The starting design is a 77-residue helical minibinder that rests its first and third helices against a DUF1857-domain-containing protein from Magnaporthales. No experiment stands behind the structures or binding outcomes here; all are predictions.

Target sequence: MVTTLHHAHTEPINPPGAEPALTREQVWAGLQRKVRSPAEFVPVIDSYHILSEAGDVVTRTVQFKPNFGPEGKITEVCTSYHPTQILYEMDTGDKVSNVISAGPTGEPTDLFLTYVFDLQNPKGDTESNAKVAKAAVVGTITKIRQLAKEGKI

Starting design: QEEEEEFEEEQKEFMAEYEEFMKEVVEEQGVDFEEFKKDLSPEERMLFLMIFYYAMAGGDKEAARNALVEFIEKKKQ

This is the structural model for those sequences.
Amino acid sequence: MVTTLHHAHTEPINPPGAEPALTREQVWAGLQRKVRSPAEFVPVIDSYHILSEAGDVVTRTVQFKPNFGPEGKITEVCTSYHPTQILYEMDTGDKVSNVISAGPTGEPTDLFLTYVFDLQNPKGDTESNAKVAKAAVVGTITKIRQLAKEGKI
Amino acid sequence: QEEEEEFEEEQKEFMAEYEEFMKEVVEEQGVDFEEFKKDLSPEERMLFLMIFYYAMAGGDKEAARNALVEFIEKKKQ
């Protein structure tokens, strides 16, 4: 039986007390770094290789650490829609989007990061996958803020 | 090349800290860590590594501990 999961998780990029506050440009740069160096952001990734970069499209392979994900290499086509969205299309049929959205105040740093997951035959239950989604979003924001503190973004 | 070597060393240290964290919490709950590891699904392994990553990156390490404790209690049922 084929099952699908469609899930999205959103976190504020600059919650009260966030230091330094991140700009849209910094978050975009961080996401571009994630496209090209995913193991810095996703600890279950063991190795990766960039196969090609053509325009707004980066094609890469990813391999997970033993016992932390599917075996074998996964090919991902990463399409950037600057300055808002990156769409990841995996050869498994799975899709993930990373979306930077404005918040209700309209202030430049009132920003949110949303990950949208469209998965085929997800392995865990809905609750487990939701927790992984939250961890992915929070972890990405935390890593980008750390990089900004270090002057790397 | 220097950046790749630094990254590989950081990954090894992170994974060692992760395993130590998992072992400590699991054994505090009266569970054999090696048996616990064998029973984890790939998704569960990913979840706990991601949760620990969040704790190390400035999140809440106690929240990571509590999530693992809750999971262990559910598995005993």

The binder's third helix lays Met46, Leu47, Leu49, Met50 and Tyr53 across a largely nonpolar target surface that includes Pro43, Val44, Phe68 and Val132. Alongside it, the first helix contributes Phe7, Gln11, Phe14 and Met15. Each mutant is built from and compared with the working design, the best so far, which is initially this one.

The first mutant carries E3M and M15E. Binder Glu3 has no steady partner, while Met15 lies against target Lys65 and Phe68. Predicted effect on affinity: detrimental. No reliable bound structure emerges. A charge beside the target's aromatic ring may be costly, but the two mutations cannot be separated.

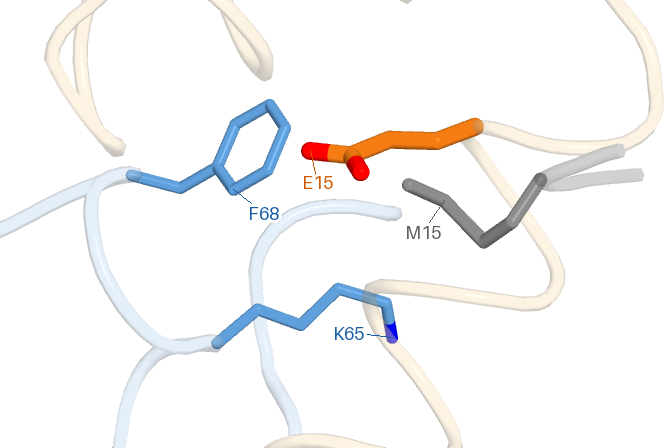
M15E overlaid on the working design's pose, with the old side chain gray, the new one orange, and target Lys65 and Phe68 blue. The close-ups each come from a single predicted structure, whose polar contacts are dashed; the discussion ignores those that don't recur across predictions.

Next come R45Y and M50Y. Binder Arg45 hydrogen-bonds to the backbone of target Asn67 and touches Phe68; binder Met50 meets target Pro43, Ala135 and Ala136. Relative to the working design, predicted affinity decreases. The new contacts are uncertain, though a rigid ring may fit poorly where flexible methionine sits.

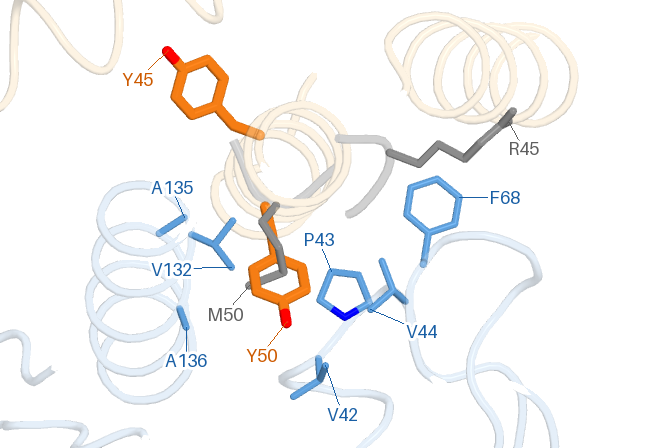
M50Y and R45Y, with target Pro43, Phe68, Ala135 and Ala136.

L49Y and Y53T alter two binder residues that share target Pro43, the leucine also reaching target Val44 and Phe68. Grafting them onto the working design is predicted to loosen its grip. The pose is unresolved; burying a hydroxyl at 49 or losing the ring at 53 could be responsible.

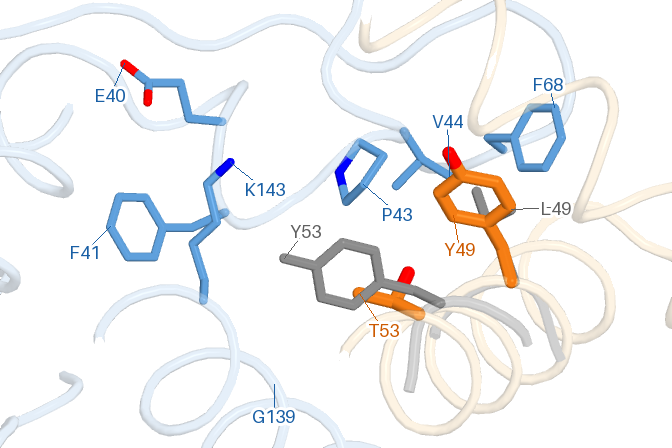
L49Y and Y53T near target Pro43, Val44 and Phe68.

F7W and R45K replace the binder's ring on target Ala39 and its arginine on target Asn67 and Phe68. The pair is expected to weaken the complex, and yields no dependable structure. Lysine keeps the charge but may not reproduce arginine's contacts, and tryptophan may be too large.

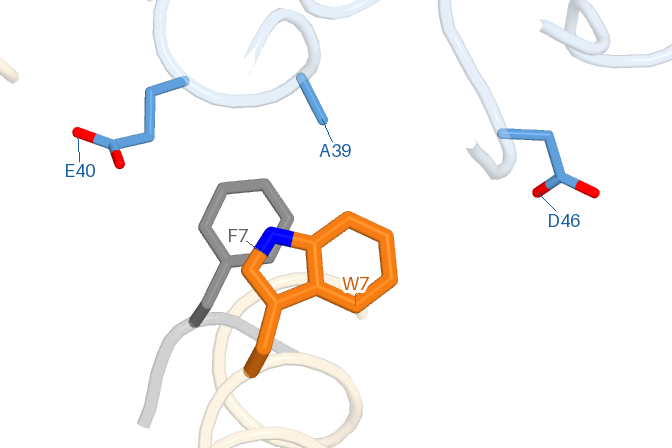
F7W beside target Ala39, Glu40 and Asp46.

L47N and L49W change two binder leucines, the first against target Lys131 and Val132, the second against Pro43, Val44 and Phe68. These substitutions reduce predicted affinity and leave the binding mode unclear. Asparagine plausibly gives up nonpolar contact, while tryptophan risks crowding.

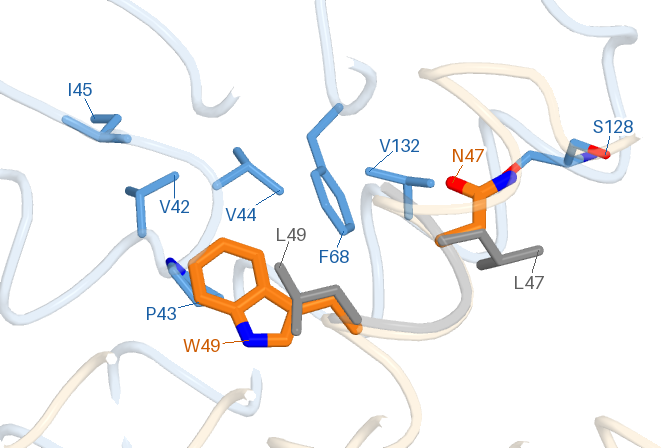
L49W and L47N overlaid on the working design's pose, with target Pro43, Val44, Phe68 and Val132.

R45Q and Y53K revisit binder Arg45, on target Asn67 and Phe68, and binder Tyr53, on target Pro43. Against the working design, this mutant is predicted to lose on binding. With no trustworthy pose, one can only suspect that these side chains cover the target's rings less well.

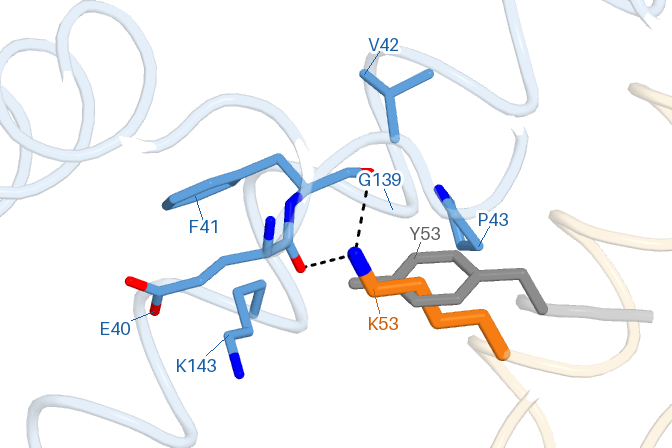
Y53K with target Glu40, Pro43 and Lys143.

M15T and E43D shorten binder Met15, which touches target Lys65 and Phe68, and binder Glu43, which touches target Lys123 and Gly124. Expected effect on affinity: detrimental. Contacts cannot be assigned, but lost reach could matter even when charge is preserved.

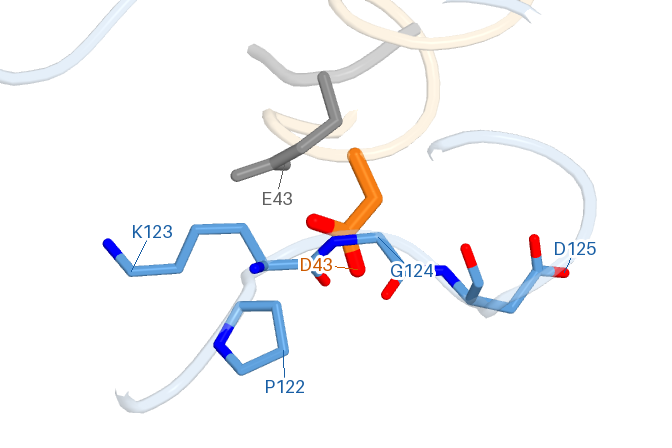
E43D overlaid on the working design's pose, near target Lys123 and Gly124.

F7V and Y53A remove the binder rings resting on target Ala39 and Pro43, respectively. Computed affinity falls below that of the working design. No clear pose results; the smaller side chains probably bury less surface.

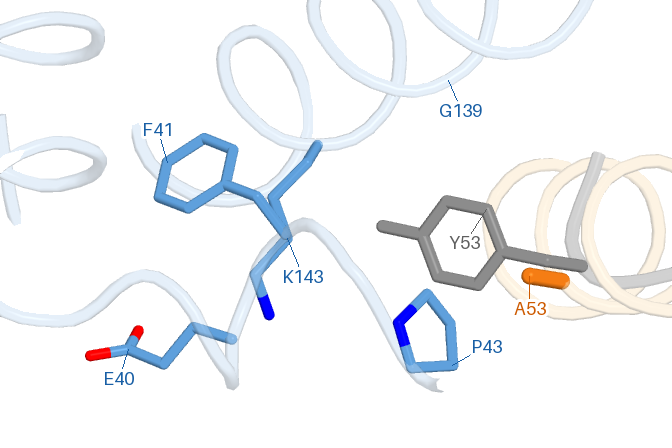
Y53A with target Glu40, Phe41 and Pro43.

R45F and I51L change binder Arg45, on target Asn67 and Phe68, and binder Ile51, which has no regular target contact. Adding them loosens the working design's modelled grip. The placement is uncertain, although phenylalanine's inability to donate arginine's hydrogen bond may contribute.

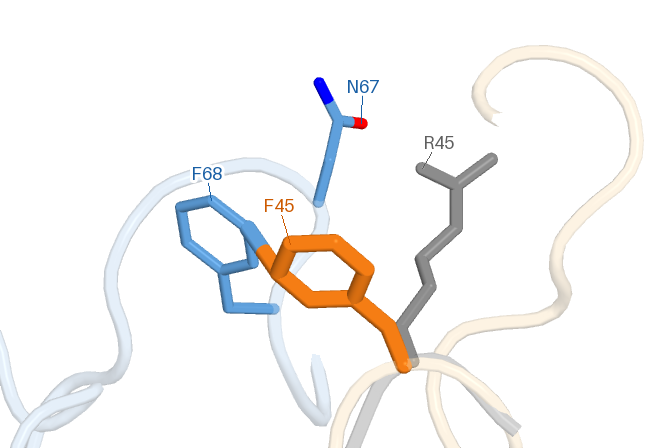
R45F beside target Asn67 and Phe68.

R45K and Y53Q again replace the binder's arginine on target Asn67 and Phe68 and its tyrosine on target Pro43. They are expected to weaken the complex. Once more there is no settled pose. Both positions look sensitive, though neither has been mutated alone.

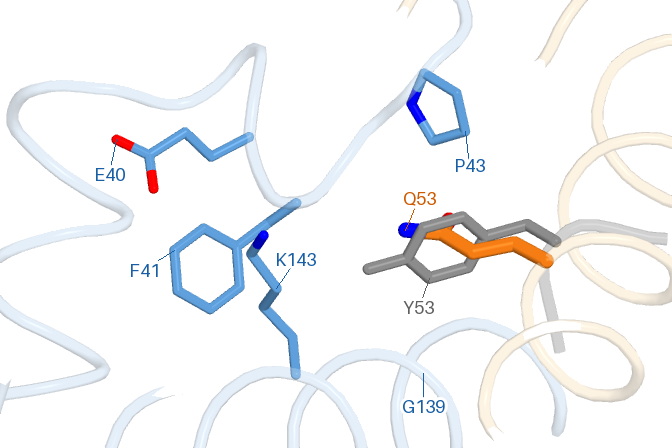
Y53Q with target Glu40, Phe41 and Pro43.

Q11F and L49F replace binder Gln11, hydrogen-bonded to target Lys65, and binder Leu49, on target Pro43, Val44 and Phe68. The substitutions are neutral for predicted affinity and are not kept. Both new rings touch those three nonpolar residues, and binder Phe11 also meets target Lys65. However, the hydrogen bond goes, as does the contact of binder Met46 with target Val132, so gains and losses may cancel.

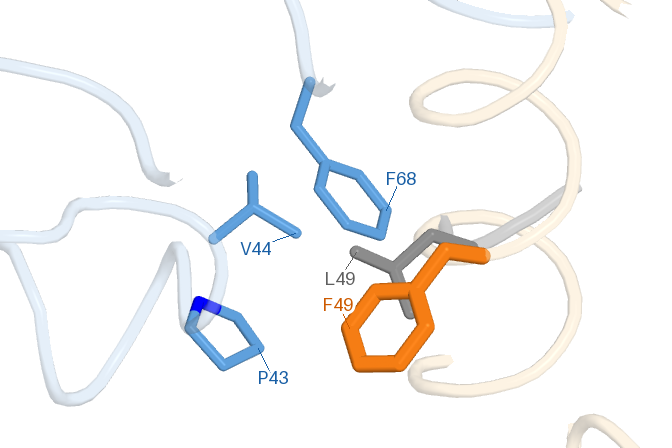
L49F among target Pro43, Val44 and Phe68.

A57I and G58A enlarge two residues of the binder's third helix that only graze target Thr142. This mutant is predicted to win on binding by a wide margin, and becomes the working design. Binder Ile57 now lies against target Thr142, Lys143 and Gln146, whereas binder Ala58 still hardly reaches the target. Isoleucine plausibly extends the interface over the carbon-rich parts of these polar side chains. Alanine may also help by steadying the helix, which glycine tends to destabilize.

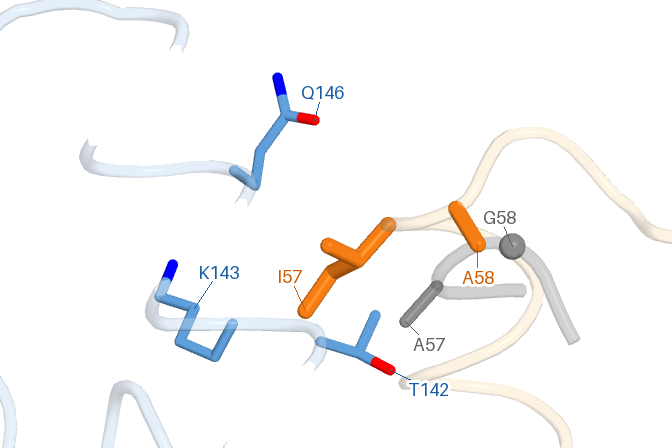
A57I and G58A facing target Thr142, Lys143 and Gln146.

Y53W and A58Y follow. Binder Tyr53 now touches target Glu40 and Pro43 and hydrogen-bonds to the Glu40 backbone; binder Ala58 brushes target Thr142. Predicted effect on affinity: strongly detrimental. No reliable arrangement is found. Losing the tyrosine hydroxyl at 53, or adding bulk at either site, could unseat the helix.

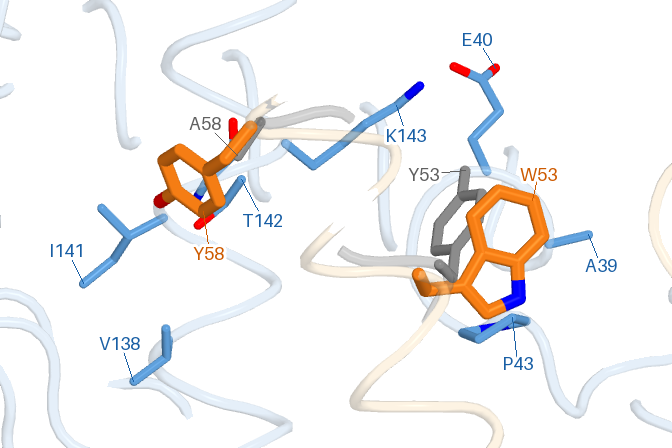
Y53W and A58Y overlaid on the working design's pose, with target Glu40, Pro43 and Thr142.

E43V and Y54A each remove a hydrogen bond to the target backbone. Binder Glu43 bonds to target Gly124 and touches Lys123; binder Tyr54 bonds to target Phe41 and touches Gly139. Predicted affinity is maintained, and the working design stays. Binder Val43 meets target Gly124 and Ser128, while binder Ala54 makes little contact. Compensation may come from binder Tyr53 reaching target Phe41 and binder Lys74 forming a salt bridge with target Glu127.

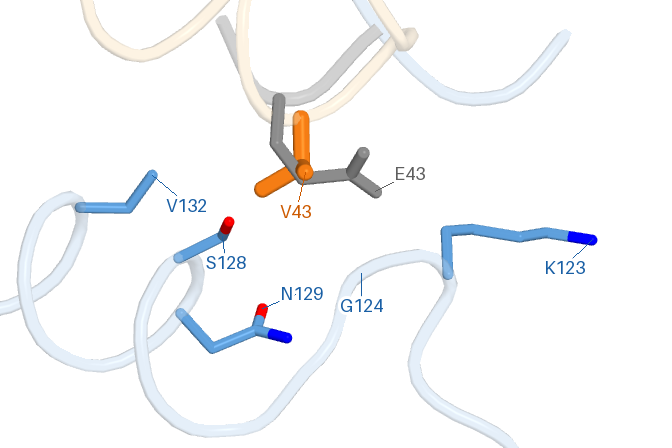
E43V near target Lys123, Gly124 and Ser128.

Q1N and Y54T change binder Gln1, which has no steady partner, and binder Tyr54, on target Phe41 and Gly139. Grafting them on improves the predicted grip, and both are carried forward. Binder Thr54 sits against target Gly139 and Thr142, binder Tyr53 gains target Phe41, and binder Lys74 no longer lies near the like charge of target Lys131. Threonine may let the helix settle while keeping contact that alanine cannot. Binder Asn1 remains unengaged, so it seems the less likely cause.

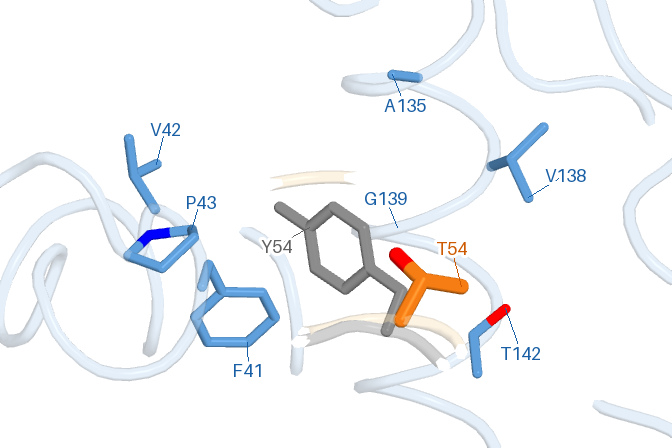
Y54T with target Phe41, Gly139 and Thr142.

R45Y and I57K replace binder Arg45, now touching just target Phe68, and binder Ile57, on target Thr142, Lys143 and Gln146. They are expected to weaken the complex greatly. The pose is undetermined, but the new lysine could repel target Lys143, and R45Y has featured in a loss before.

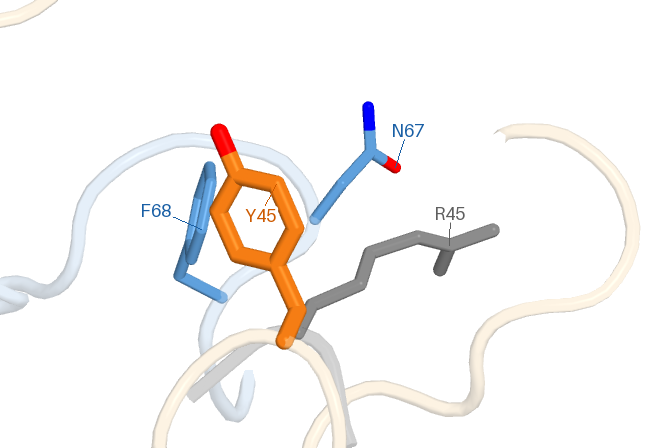
R45Y overlaid on the working design's pose, beside target Asn67 and Phe68.

M15E and F52V alter binder Met15, on target Lys65 and Phe68, and binder Phe52, which lacks a steady target contact. The substitutions sharply reduce predicted affinity. Binder Glu15 forms a salt bridge with target Lys65 but leaves Phe68, and binder Gln11 shifts its hydrogen bond from target Lys65 to the backbone of target Ile45. The salt bridge may not repay the lost nonpolar contact, or valine may undermine the binder's own packing.

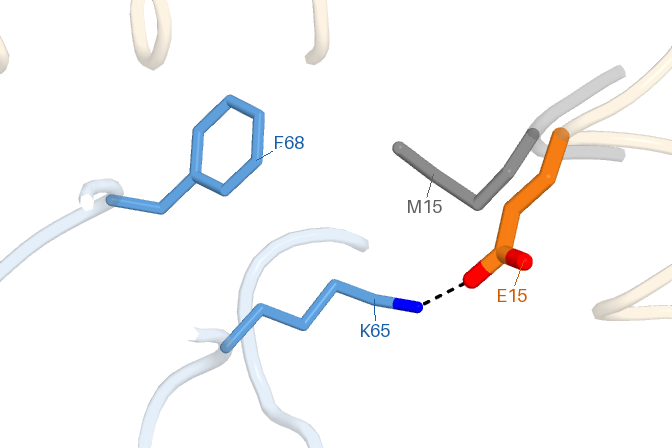
M15E beside target Lys65 and Phe68.

F14Y and L47E add polarity at binder Phe14, on target Pro43, and binder Leu47, on target Lys131 and Val132. This mutant is predicted to lose heavily to the working design. Its contacts are unresolved. Stripping water from a hydroxyl or carboxylate may cost more than any attraction to target Lys131 returns.

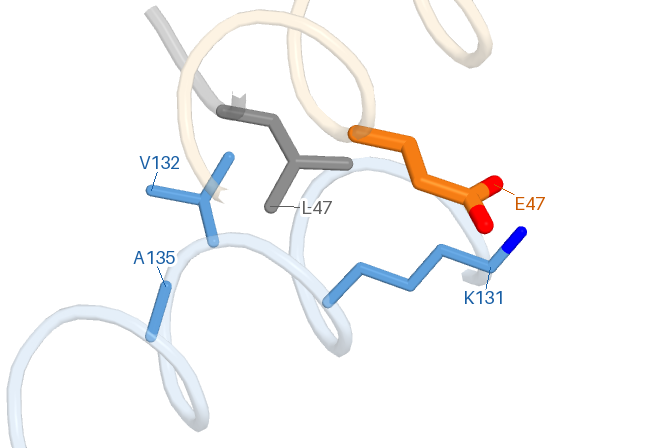
L47E overlaid on the working design's pose, with target Lys131, Val132 and Ala135.

The best design overall carries Q1N, Y54T, A57I and G58A. Its interface is confidently modelled, and it is predicted to bind far better than the start.

Final design: NEEEEEFEEEQKEFMAEYEEFMKEVVEEQGVDFEEFKKDLSPEERMLFLMIFYTAMIAGDKEAARNALVEFIEKKKQ

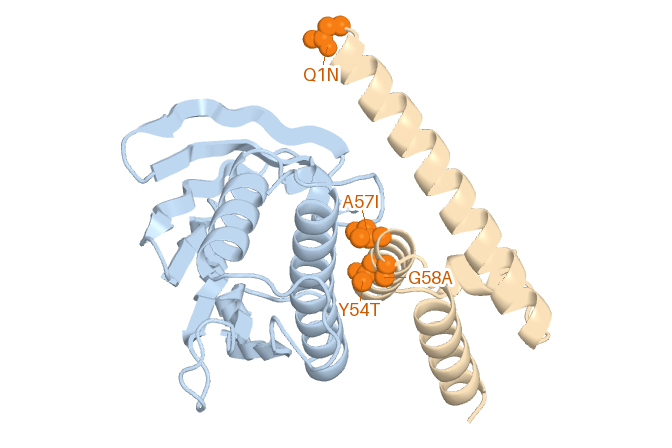
The final complex, with the target pale blue, the binder pale orange and side chains changed from the start as orange spheres.

The predictions favor a nonpolar center, with binder Phe14, Met15, Met46, Leu47, Leu49 and Met50 covering the target around Pro43, Val44, Phe68 and Val132. They favor keeping binder Arg45 beside target Phe68, and binder Tyr53 where it can cover target Pro43 and bond to the Glu40 backbone. Near target Thr142, the preferred binder combination is a compact threonine at 54, a branched nonpolar side chain at 57 and alanine at 58. Binder positions 11 and 43 appear more tolerant, and 49 can accept phenylalanine.

The predictions disfavor charges at binder positions 15, 47 and 57, tyrosine or tryptophan at 49, tyrosine at 50 or 58, and the replacements tried at 7, 14, 45 and 53. Because every mutation comes paired with another, each of these single-position preferences remains an inference.